# Designing a minibinder against an archaeal HxlR-type protein

How can a small helical protein grip a surface where charged, polar and greasy side chains sit close together? It must cover the nonpolar groups while finding partners for the polar ones it takes away from water. The target here is an archaeal HTH hxlR-type domain-containing protein, and the binder is 82 residues long.

Target sequence: MEVWEDLKNMRNCPIEVSLNYLGKKWTMQIIRDLFNGKKRFSEFLESNPQISTKMLSLRLKELQESGLIKKTVISTTPVKIKYSLTQKGKALNRILFRLAEFSLNNYPNDVYYKAPKSIESDMLNLKDFFEANNF

Starting binder: MSSEELKELKEVVQELKEDVADIKDAIEYVSILLEEAAGKDGKEVKERAKQLEETGFEFMEAAMKAIKAIKEAIEAAEEELQ

Folding the sequences together gives this model.
């Protein structure tokens, strides 16, 4: 029995709806960078050296249109444009933590250069970071 | 090359990165203003705004390649001076 049969008021699977907003390449990497304090177009390029400028622009536009980020012109002498998370975008903090938790628990050899002193300590630090209220 | 000269060269690279980002933002800002001025009915102006945005992307890619090449030259100089 599919979970859908108990939730007949849903026109769409909520996981599929989330994936429509979050599932494209680079989307979650940009959101990760925003949580890490990156704000300018050039900073996203540096953090993701394989993304093209056209693809980065497209992802930022999609994120803006979906209400997850906002673009702000903060100066015109010289012109400076910054990107920031919206309140809706900040709600992704726990999803980012759960992604990290999954990889630390299941693929630690892909995450670490060498065995860490304590995966649990690293996980607690990541949880504290993503659940902080200063984004 | 002295440690002082190396430090100054790295500062110039950082200033160049900021200048490149500012130029790209200025190009994009003009594109934004053109799209706002065009509204719904200004198809030619909107097409030119899109072309301008694409020109900004081309500028950024060329500038980042130059910055990468400069950084690699600095790193090579650092290794030689060890």
């Amino acid at each position: 029995m599919e979970v859908w049969e108990d939730l007949k008021n849903m026109r769409n699977c909520p996981i599929e709806v989330s994936l429509n907003y979050l599932g494209k390449k680079w989307t979650m990497q940009i959101i990760r960078d925003l949580f890490n304090g990156k704000k300018r177009f050039s900073e996203f390029l540096e953090s993701n050296p394989q993304i093209s400028t056209k693809m980065l622009s497209l992802r930022l536009k999609e994120l803006q249109e979906s209400g997850l980020i906002k673009k702000t012109v903060i100066s015109t002498t010289p012109v400076k444009i910054k990107y920031s998370l919206t309140q809706k975008g900040k709600a992704l903090n726990r999803i980012l933590f759960r992604l990290a938790e999954f990889s630390l628990n299941n693929y630690p050899n892909d995450v670490y250069y060498k065995a860490p002193k304590s995966i649990e300590s690293d996980m607690l630090n990541l949880k504290d970071f993503f659940e902080a209220n200063n984004f | 090359m002295s440690s002082e000269e190396l430090k100054e060269l790295k500062e110039v690279v950082q200033e160049l990165k900021e200048d490149v980002a500012d130029i790209k933002d200025a190009i994009e800002y003009v594109s934004i203003l053109l799209e706002e001025a065009a509204g719904k009915d200004g198809k030619e102006v909107k097409e030119r705004a899109k072309q301008l945005e694409e020109t900004g992307f081309e500028f950024m890619e060329a500038a980042m390649k130059a910055i990468k090449a400069i950084k690699e030259a600095i790193e090579a100089a650092e290794e030689e001076l060890q």

All structures and outcomes here are computed, with a model's score for the predicted interface standing in for any assay. Each variant is made from, and compared with, the best design so far, called the baseline. Edited residues always belong to the binder.

1. What do Asp22Asn and Ala26Ser do in the first helix? Asp22 forms salt bridges with target Arg40 and Lys80 and rests on Pro78, while Ala26 touches target Val79. The variant ranks higher and becomes the baseline. Asn22 hydrogen-bonds to Arg40 and keeps Pro78, Ser26 keeps Val79, and binder Glu18 picks up Lys80. A neutral amide may suffice when a nearby acid takes over the lysine, though neither edit is isolated.

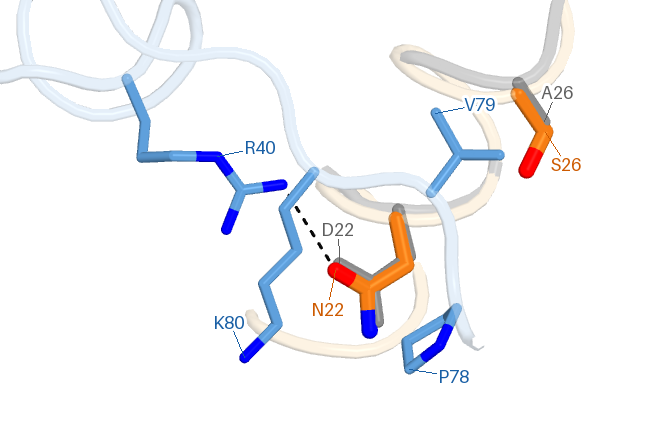
Asp22Asn and Ala26Ser by target Arg40, Pro78, Val79 and Lys80, with old side chains gray, new ones orange and target residues blue. These views use one predicted model apiece and draw its polar contacts as dashes; only those that persist from model to model count as bonds in the text.

2. How does Glu53Val fare in the second helix? Glu53 makes a salt bridge with target Lys61. The edit is computed to be strongly unfavorable, and the binder cannot be placed reliably. Valine cannot pair with lysine and is a poorer helix former, and either could contribute.

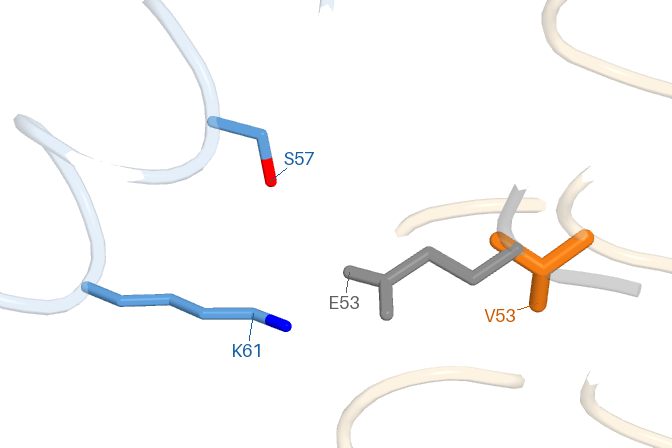
Glu53Val, overlaid on the baseline's pose, with target Ser57 and Lys61.

3. What follows from Lys24Arg, Ser26Glu and Glu61Asp? Lys24 lies against target Phe41, Ser26 touches Val79, and Glu61 hydrogen-bonds to Thr53. This variant is inferior by the score. Arg24 and Glu26 keep the same partners, but Asp61 touches Thr53 without bonding to it. Binder Phe57 gains a backbone hydrogen bond to Thr53, while Ala21 loses one to Arg40. Aspartate's shorter reach is one possible cause.

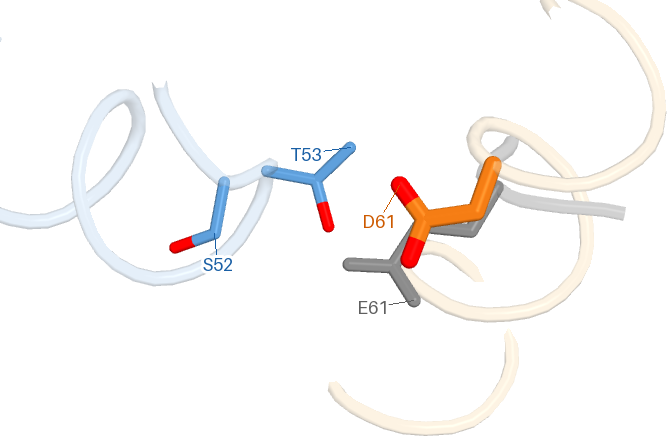
Glu61Asp beside target Ser52 and Thr53.

4. What about Gln14Glu, Glu28Met and Phe57Leu? Gln14 has no lasting target contact, Glu28 pairs with target Lys71 and touches Ile81, and Phe57 lies against Thr53, Lys54 and Ser57. Predicted affinity rises, and all three edits are carried forward. Glu14 stays free, and Met28 keeps only Ile81. Leu57 retains the old partners and adds Phe41 and a backbone hydrogen bond to Thr53, although Ala21's bond to Arg40 goes. Leucine may fit more snugly, but the edits share the credit.

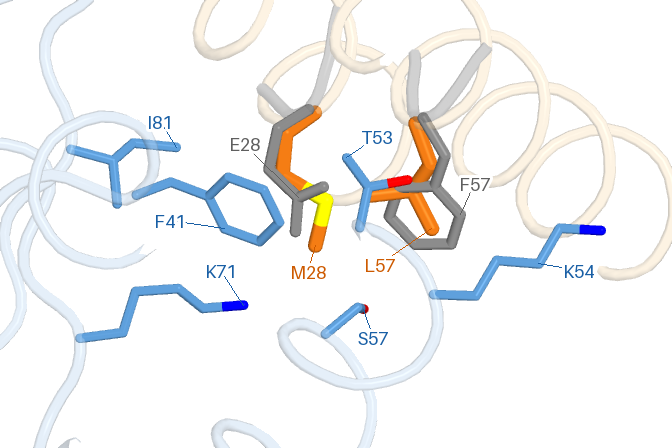
Phe57Leu and Glu28Met with target Phe41, Thr53, Lys54, Ser57, Lys71 and Ile81.

5. How do Lys17Tyr, Asp25Asn and Tyr29Glu act together? Lys17 pairs with target Glu46, and Tyr29 covers Val73, Thr76 and Val79. Asp25 pairs with Arg40, bonds to the Ile81 backbone and nestles against Val79, Lys80 and Ile81. The variant ranks far lower and has no dependable binding mode. Removing the salt-bridging charges while putting an acid on a largely nonpolar patch probably costs too much.

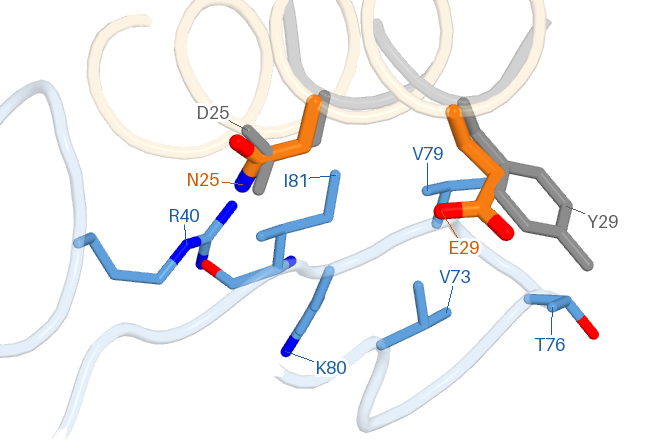
Asp25Asn and Tyr29Glu, overlaid on the baseline's pose, with target Arg40, Val73, Thr76, Val79, Lys80 and Ile81.

6. What is the effect of Ala21Val? In the first helix, Ala21 only grazes target Arg40 and Ser42. The calculation strongly disfavors the edit. Val21 presses on Ser42, and binder Met28 loses touch with Ile81. A side chain that branches so near the backbone may nudge the helix out of position.

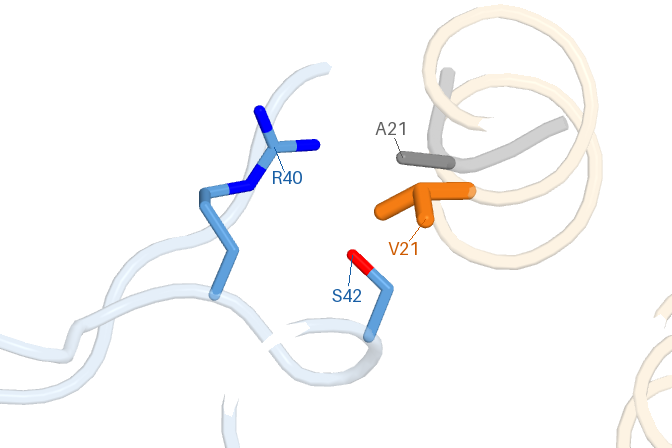
Ala21Val beside target Arg40 and Ser42.

7. What happens with Asn22Asp and Met60Lys? Asn22 bonds to target Arg40 and touches Pro78 and Lys80, while Met60 sits among Phe41, Ser42, Leu45 and Thr53. Predicted affinity falls sharply, and the binder's placement becomes uncertain. Because the starting design docks with Asp22, the likelier cause is lysine's charge in methionine's mostly nonpolar seat.

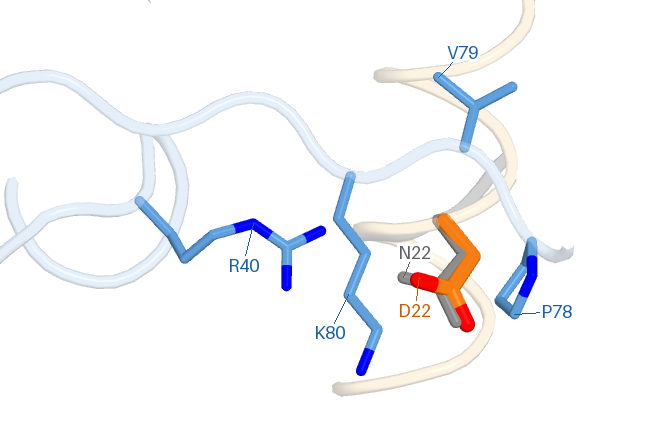
Asn22Asp, overlaid on the baseline's pose, with target Arg40, Pro78, Val79 and Lys80.

8. Where do Lys17Met and Tyr29Gln lead? Lys17 forms the salt bridge with target Glu46, and the Tyr29 ring spans Val73, Thr76 and Val79. The pair ranks lower. Met17 touches Glu46 without pairing, Gln29 keeps only Val79, and binder Met28 leaves Ile81. The lost charge, the reduced coverage or both may be responsible.

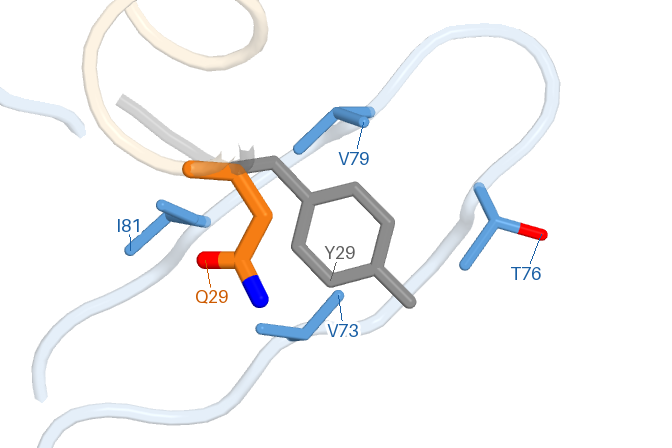
Tyr29Gln with target Val73, Thr76, Val79 and Ile81.

9. How do Ile32Val and Glu61Ser compare with the baseline? Ile32 brushes target Lys71 and Ile81, and Glu61 bonds to both the side chain and backbone of Thr53. The result is computed to be unfavorable. Val32 has no lasting contact, Ser61 touches Thr53 without bonding, and binder Met28 loses Ile81. Both replacements may simply be too short.

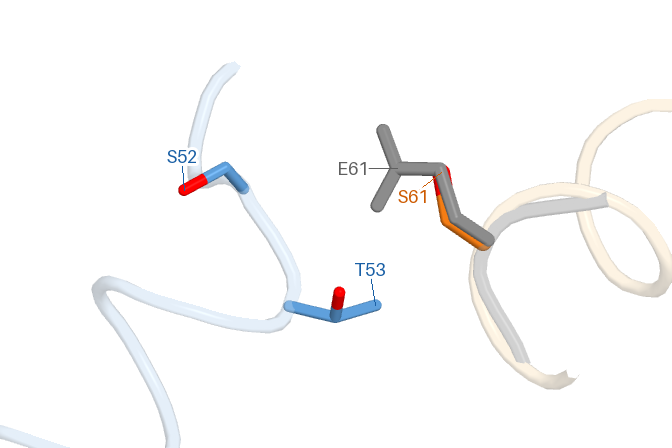
Glu61Ser beside target Ser52 and Thr53.

10. What comes of Lys17Arg and Glu18Met? Lys17 pairs with target Glu46, and Glu18 with Arg40 and Lys80. The variant is inferior by the score. Arg17 preserves the Glu46 salt bridge, whereas Met18 merely skims Arg40. The missing acid at position 18 is therefore the stronger suspect.

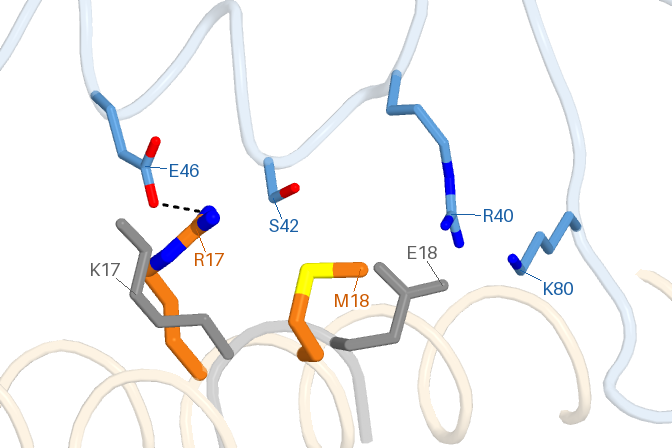
Lys17Arg and Glu18Met with target Arg40, Ser42, Glu46 and Lys80.

11. How does the target respond to Ala21Glu, Asn22Glu and Glu53Leu? Ala21 lies near target Arg40 and Ser42, Asn22 bonds to Arg40, and Glu53 engages Ser57 and Lys61. This combination ranks far lower, with no trustworthy placement. The new acids may crowd binder Glu18 and Asp25, but removing Glu53 alone caused a similar collapse in variant 2. Leucine forms helices well, which tentatively points to the lost polar contacts.

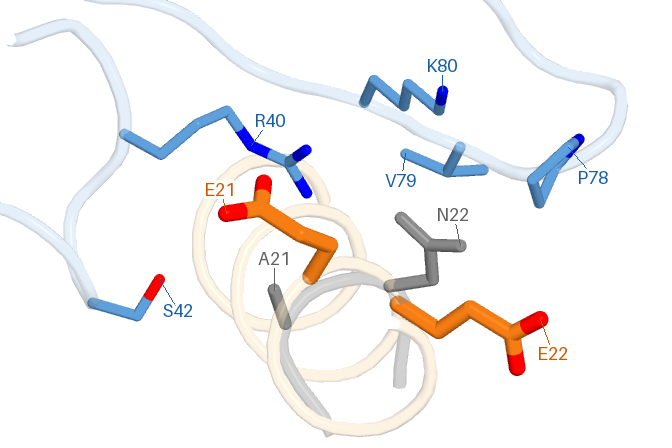
Asn22Glu and Ala21Glu, overlaid on the baseline's pose, with target Arg40, Ser42, Pro78, Val79 and Lys80.

12. What does Ala21Gln do? Ala21 makes only glancing contact with target Arg40 and Ser42. The ranking is essentially unchanged, so the baseline stays. Gln21 lies against Arg40 and Phe41 and hydrogen-bonds to Ser42 and the Phe41 and Ser42 backbone, while binder Met64 gains Ser42. Stripping water from the amide may offset those bonds. Since glutamine fits, valine's problem was probably shape more than size.

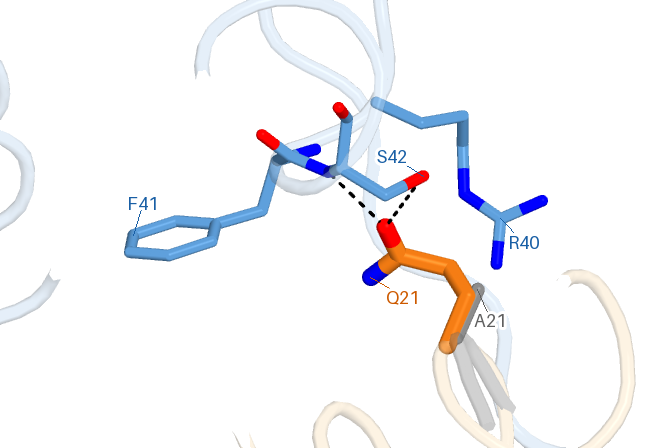
Ala21Gln with target Arg40, Phe41 and Ser42.

13. And Lys24Arg by itself? Lys24 rests against the ring of target Phe41. Predicted affinity holds about level, and the baseline keeps lysine. Arg24 makes the same contact, so either long, positive side chain seems to serve. This shifts suspicion in variant 3 toward Ser26Glu or Glu61Asp.

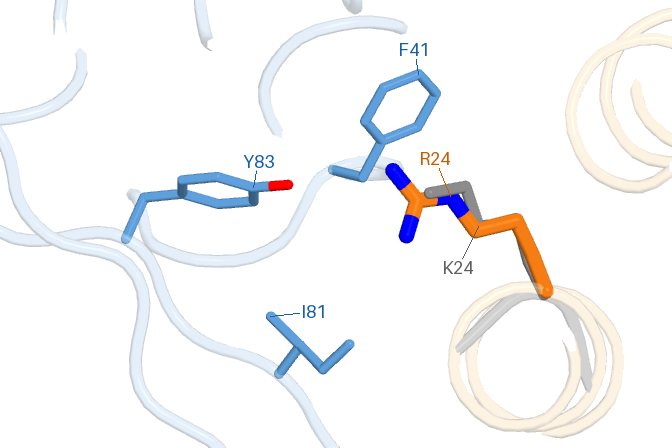
Lys24Arg with target Phe41, Ile81 and Tyr83.

14. How does Met64Trp affect the second helix's contacts? Met64 just reaches target Ser42 and Leu45. The edit is favored by the calculation and joins the baseline. Trp64 lies firmly against both residues, and binder Lys68 gains a hydrogen bond to the backbone of target Pro49. The broad ring probably covers surface that methionine leaves exposed.

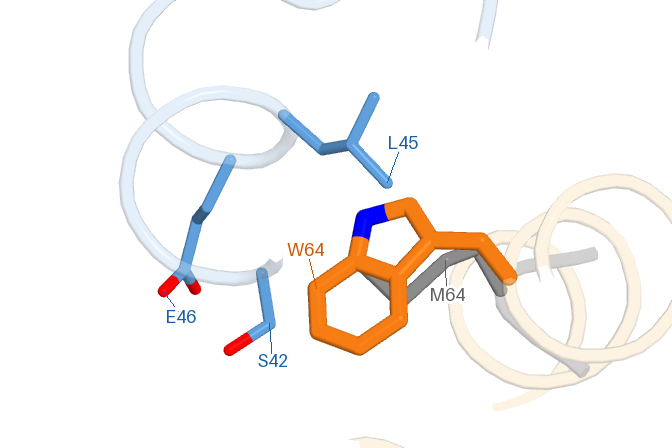
Met64Trp with target Ser42, Leu45 and Glu46.

15. What results from Glu18Gln, Asp25Glu and Met28Ile? Glu18 pairs with target Arg40 and Lys80, Asp25 links Arg40 to the Ile81 backbone, and Met28 grazes Ile81. The variant is far inferior by the score, and its docking is unreliable. Glutamine removes a charge, glutamate may overshoot aspartate's close fit, and isoleucine adds branching near the backbone. Their effects cannot be separated.

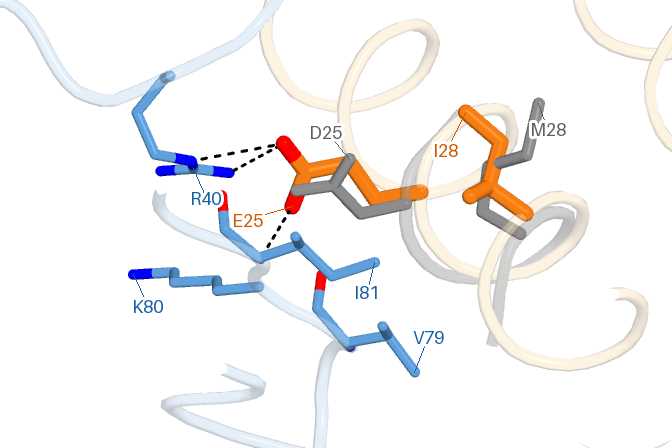
Asp25Glu and Met28Ile, overlaid on the baseline's pose, with target Arg40, Val79, Lys80 and Ile81.

16. What do Glu53Ile and Glu61Asp bring? Glu53 pairs with target Lys61, and binder Glu61 hydrogen-bonds to target Thr53. Predicted affinity falls steeply, leaving no credible model of the complex. Asp61 still allowed docking in variant 3, whereas every nonpolar replacement of Glu53 accompanies a collapse, so position 53 is the likelier source.

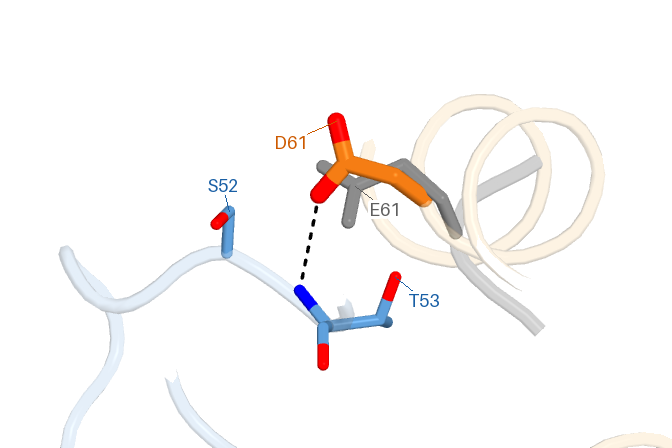
Glu61Asp beside target Ser52 and Thr53.

17. What happens when Leu57Phe restores the starting residue? Leu57 touches target Phe41, Thr53, Lys54 and Ser57, with a backbone hydrogen bond to Thr53. The variant ranks much lower. Phe57 keeps that bond, Phe41 and Ser57, but no longer fits against Thr53 and Lys54, and binder Glu53 loses its salt bridge to Lys61. The rigid ring may displace this stretch of helix. This single edit shows that the calculation prefers leucine in the present baseline.

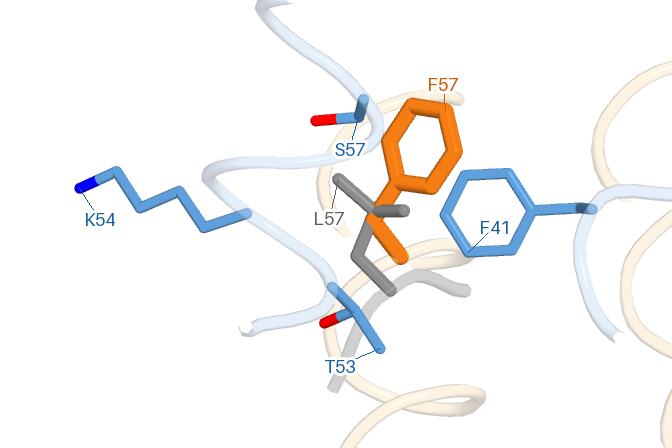
Leu57Phe with target Phe41, Thr53, Lys54 and Ser57.

18. What about two other reversions, Asn22Asp and Trp64Met? Asn22 bonds to target Arg40 and touches Pro78, while Trp64 covers Ser42 and Leu45. The calculation disfavors the pair. Asp22 regains salt bridges with Arg40 and Lys80, and binder Ala21 its backbone bond to Arg40. However, Met64 hardly reaches Leu45, and binder Lys68 loses Pro49. The restored bridges apparently do not make up for the missing tryptophan.

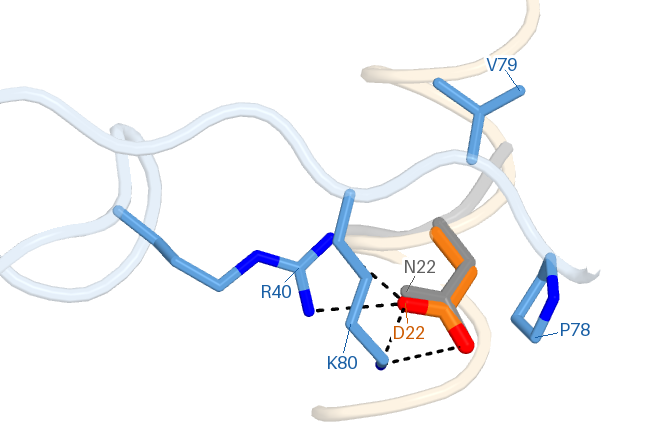
Asn22Asp with target Arg40, Pro78, Val79 and Lys80.

19. How does Lys17His fare? Lys17 holds the salt bridge to target Glu46. The edit is computed to be unfavorable. His17 hydrogen-bonds to Ser42 instead, while binder Trp64 gains contact with Glu46 and Lys68 loses its bond to Pro49. Shorter and mostly uncharged, histidine is probably a poor partner for the glutamate.

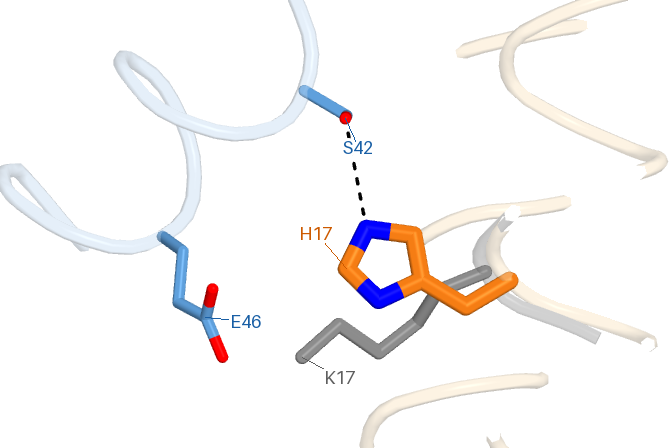
Lys17His with target Ser42 and Glu46.

The best design overall is variant 14, which carries Gln14Glu, Asp22Asn, Ala26Ser, Glu28Met, Phe57Leu and Met64Trp. It ranks far higher than the start, and its interface is predicted with confidence.

Final binder: MSSEELKELKEVVEELKEDVANIKDSIMYVSILLEEAAGKDGKEVKERAKQLEETGLEFMEAAWKAIKAIKEAIEAAEEELQ

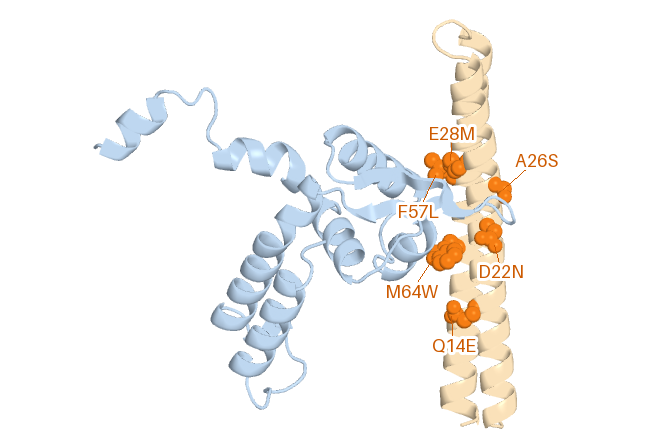
The final complex, with the target pale blue, the binder pale orange and side chains that differ from the start as orange spheres.

What does this target want from a binder? On the second helix, the predictions favor a nonpolar core: leucine at 57 and methionine at 60 against target Phe41 and Thr53, and tryptophan at 64 over Ser42 and Leu45. Around it they favor glutamate at 53 for target Lys61 and glutamate at 61 for target Thr53. Binder Lys68 and Lys71 also reach Pro49 and Glu46, but neither is tested by an edit.

On the first helix, the predictions favor a long positive side chain at 17 for target Glu46, acids at 18 and 25 by Arg40 and Lys80, and tyrosine at 29 over Val73, Thr76 and Val79. Neutral asparagine serves at 22, lysine or arginine at 24, and alanine or glutamine at 21. The evidence for positions 18, 22, 25, 29, 60 and 61 comes only from combined edits and is less certain.

The predictions argue most clearly against valine at 21, a nonpolar residue at 53, phenylalanine at 57 and histidine at 17. More tentatively, they disfavor a charge at 60, shorter side chains at 61 and any change to Asp25. Extra hydrogen bonds alone do not guarantee higher predicted affinity.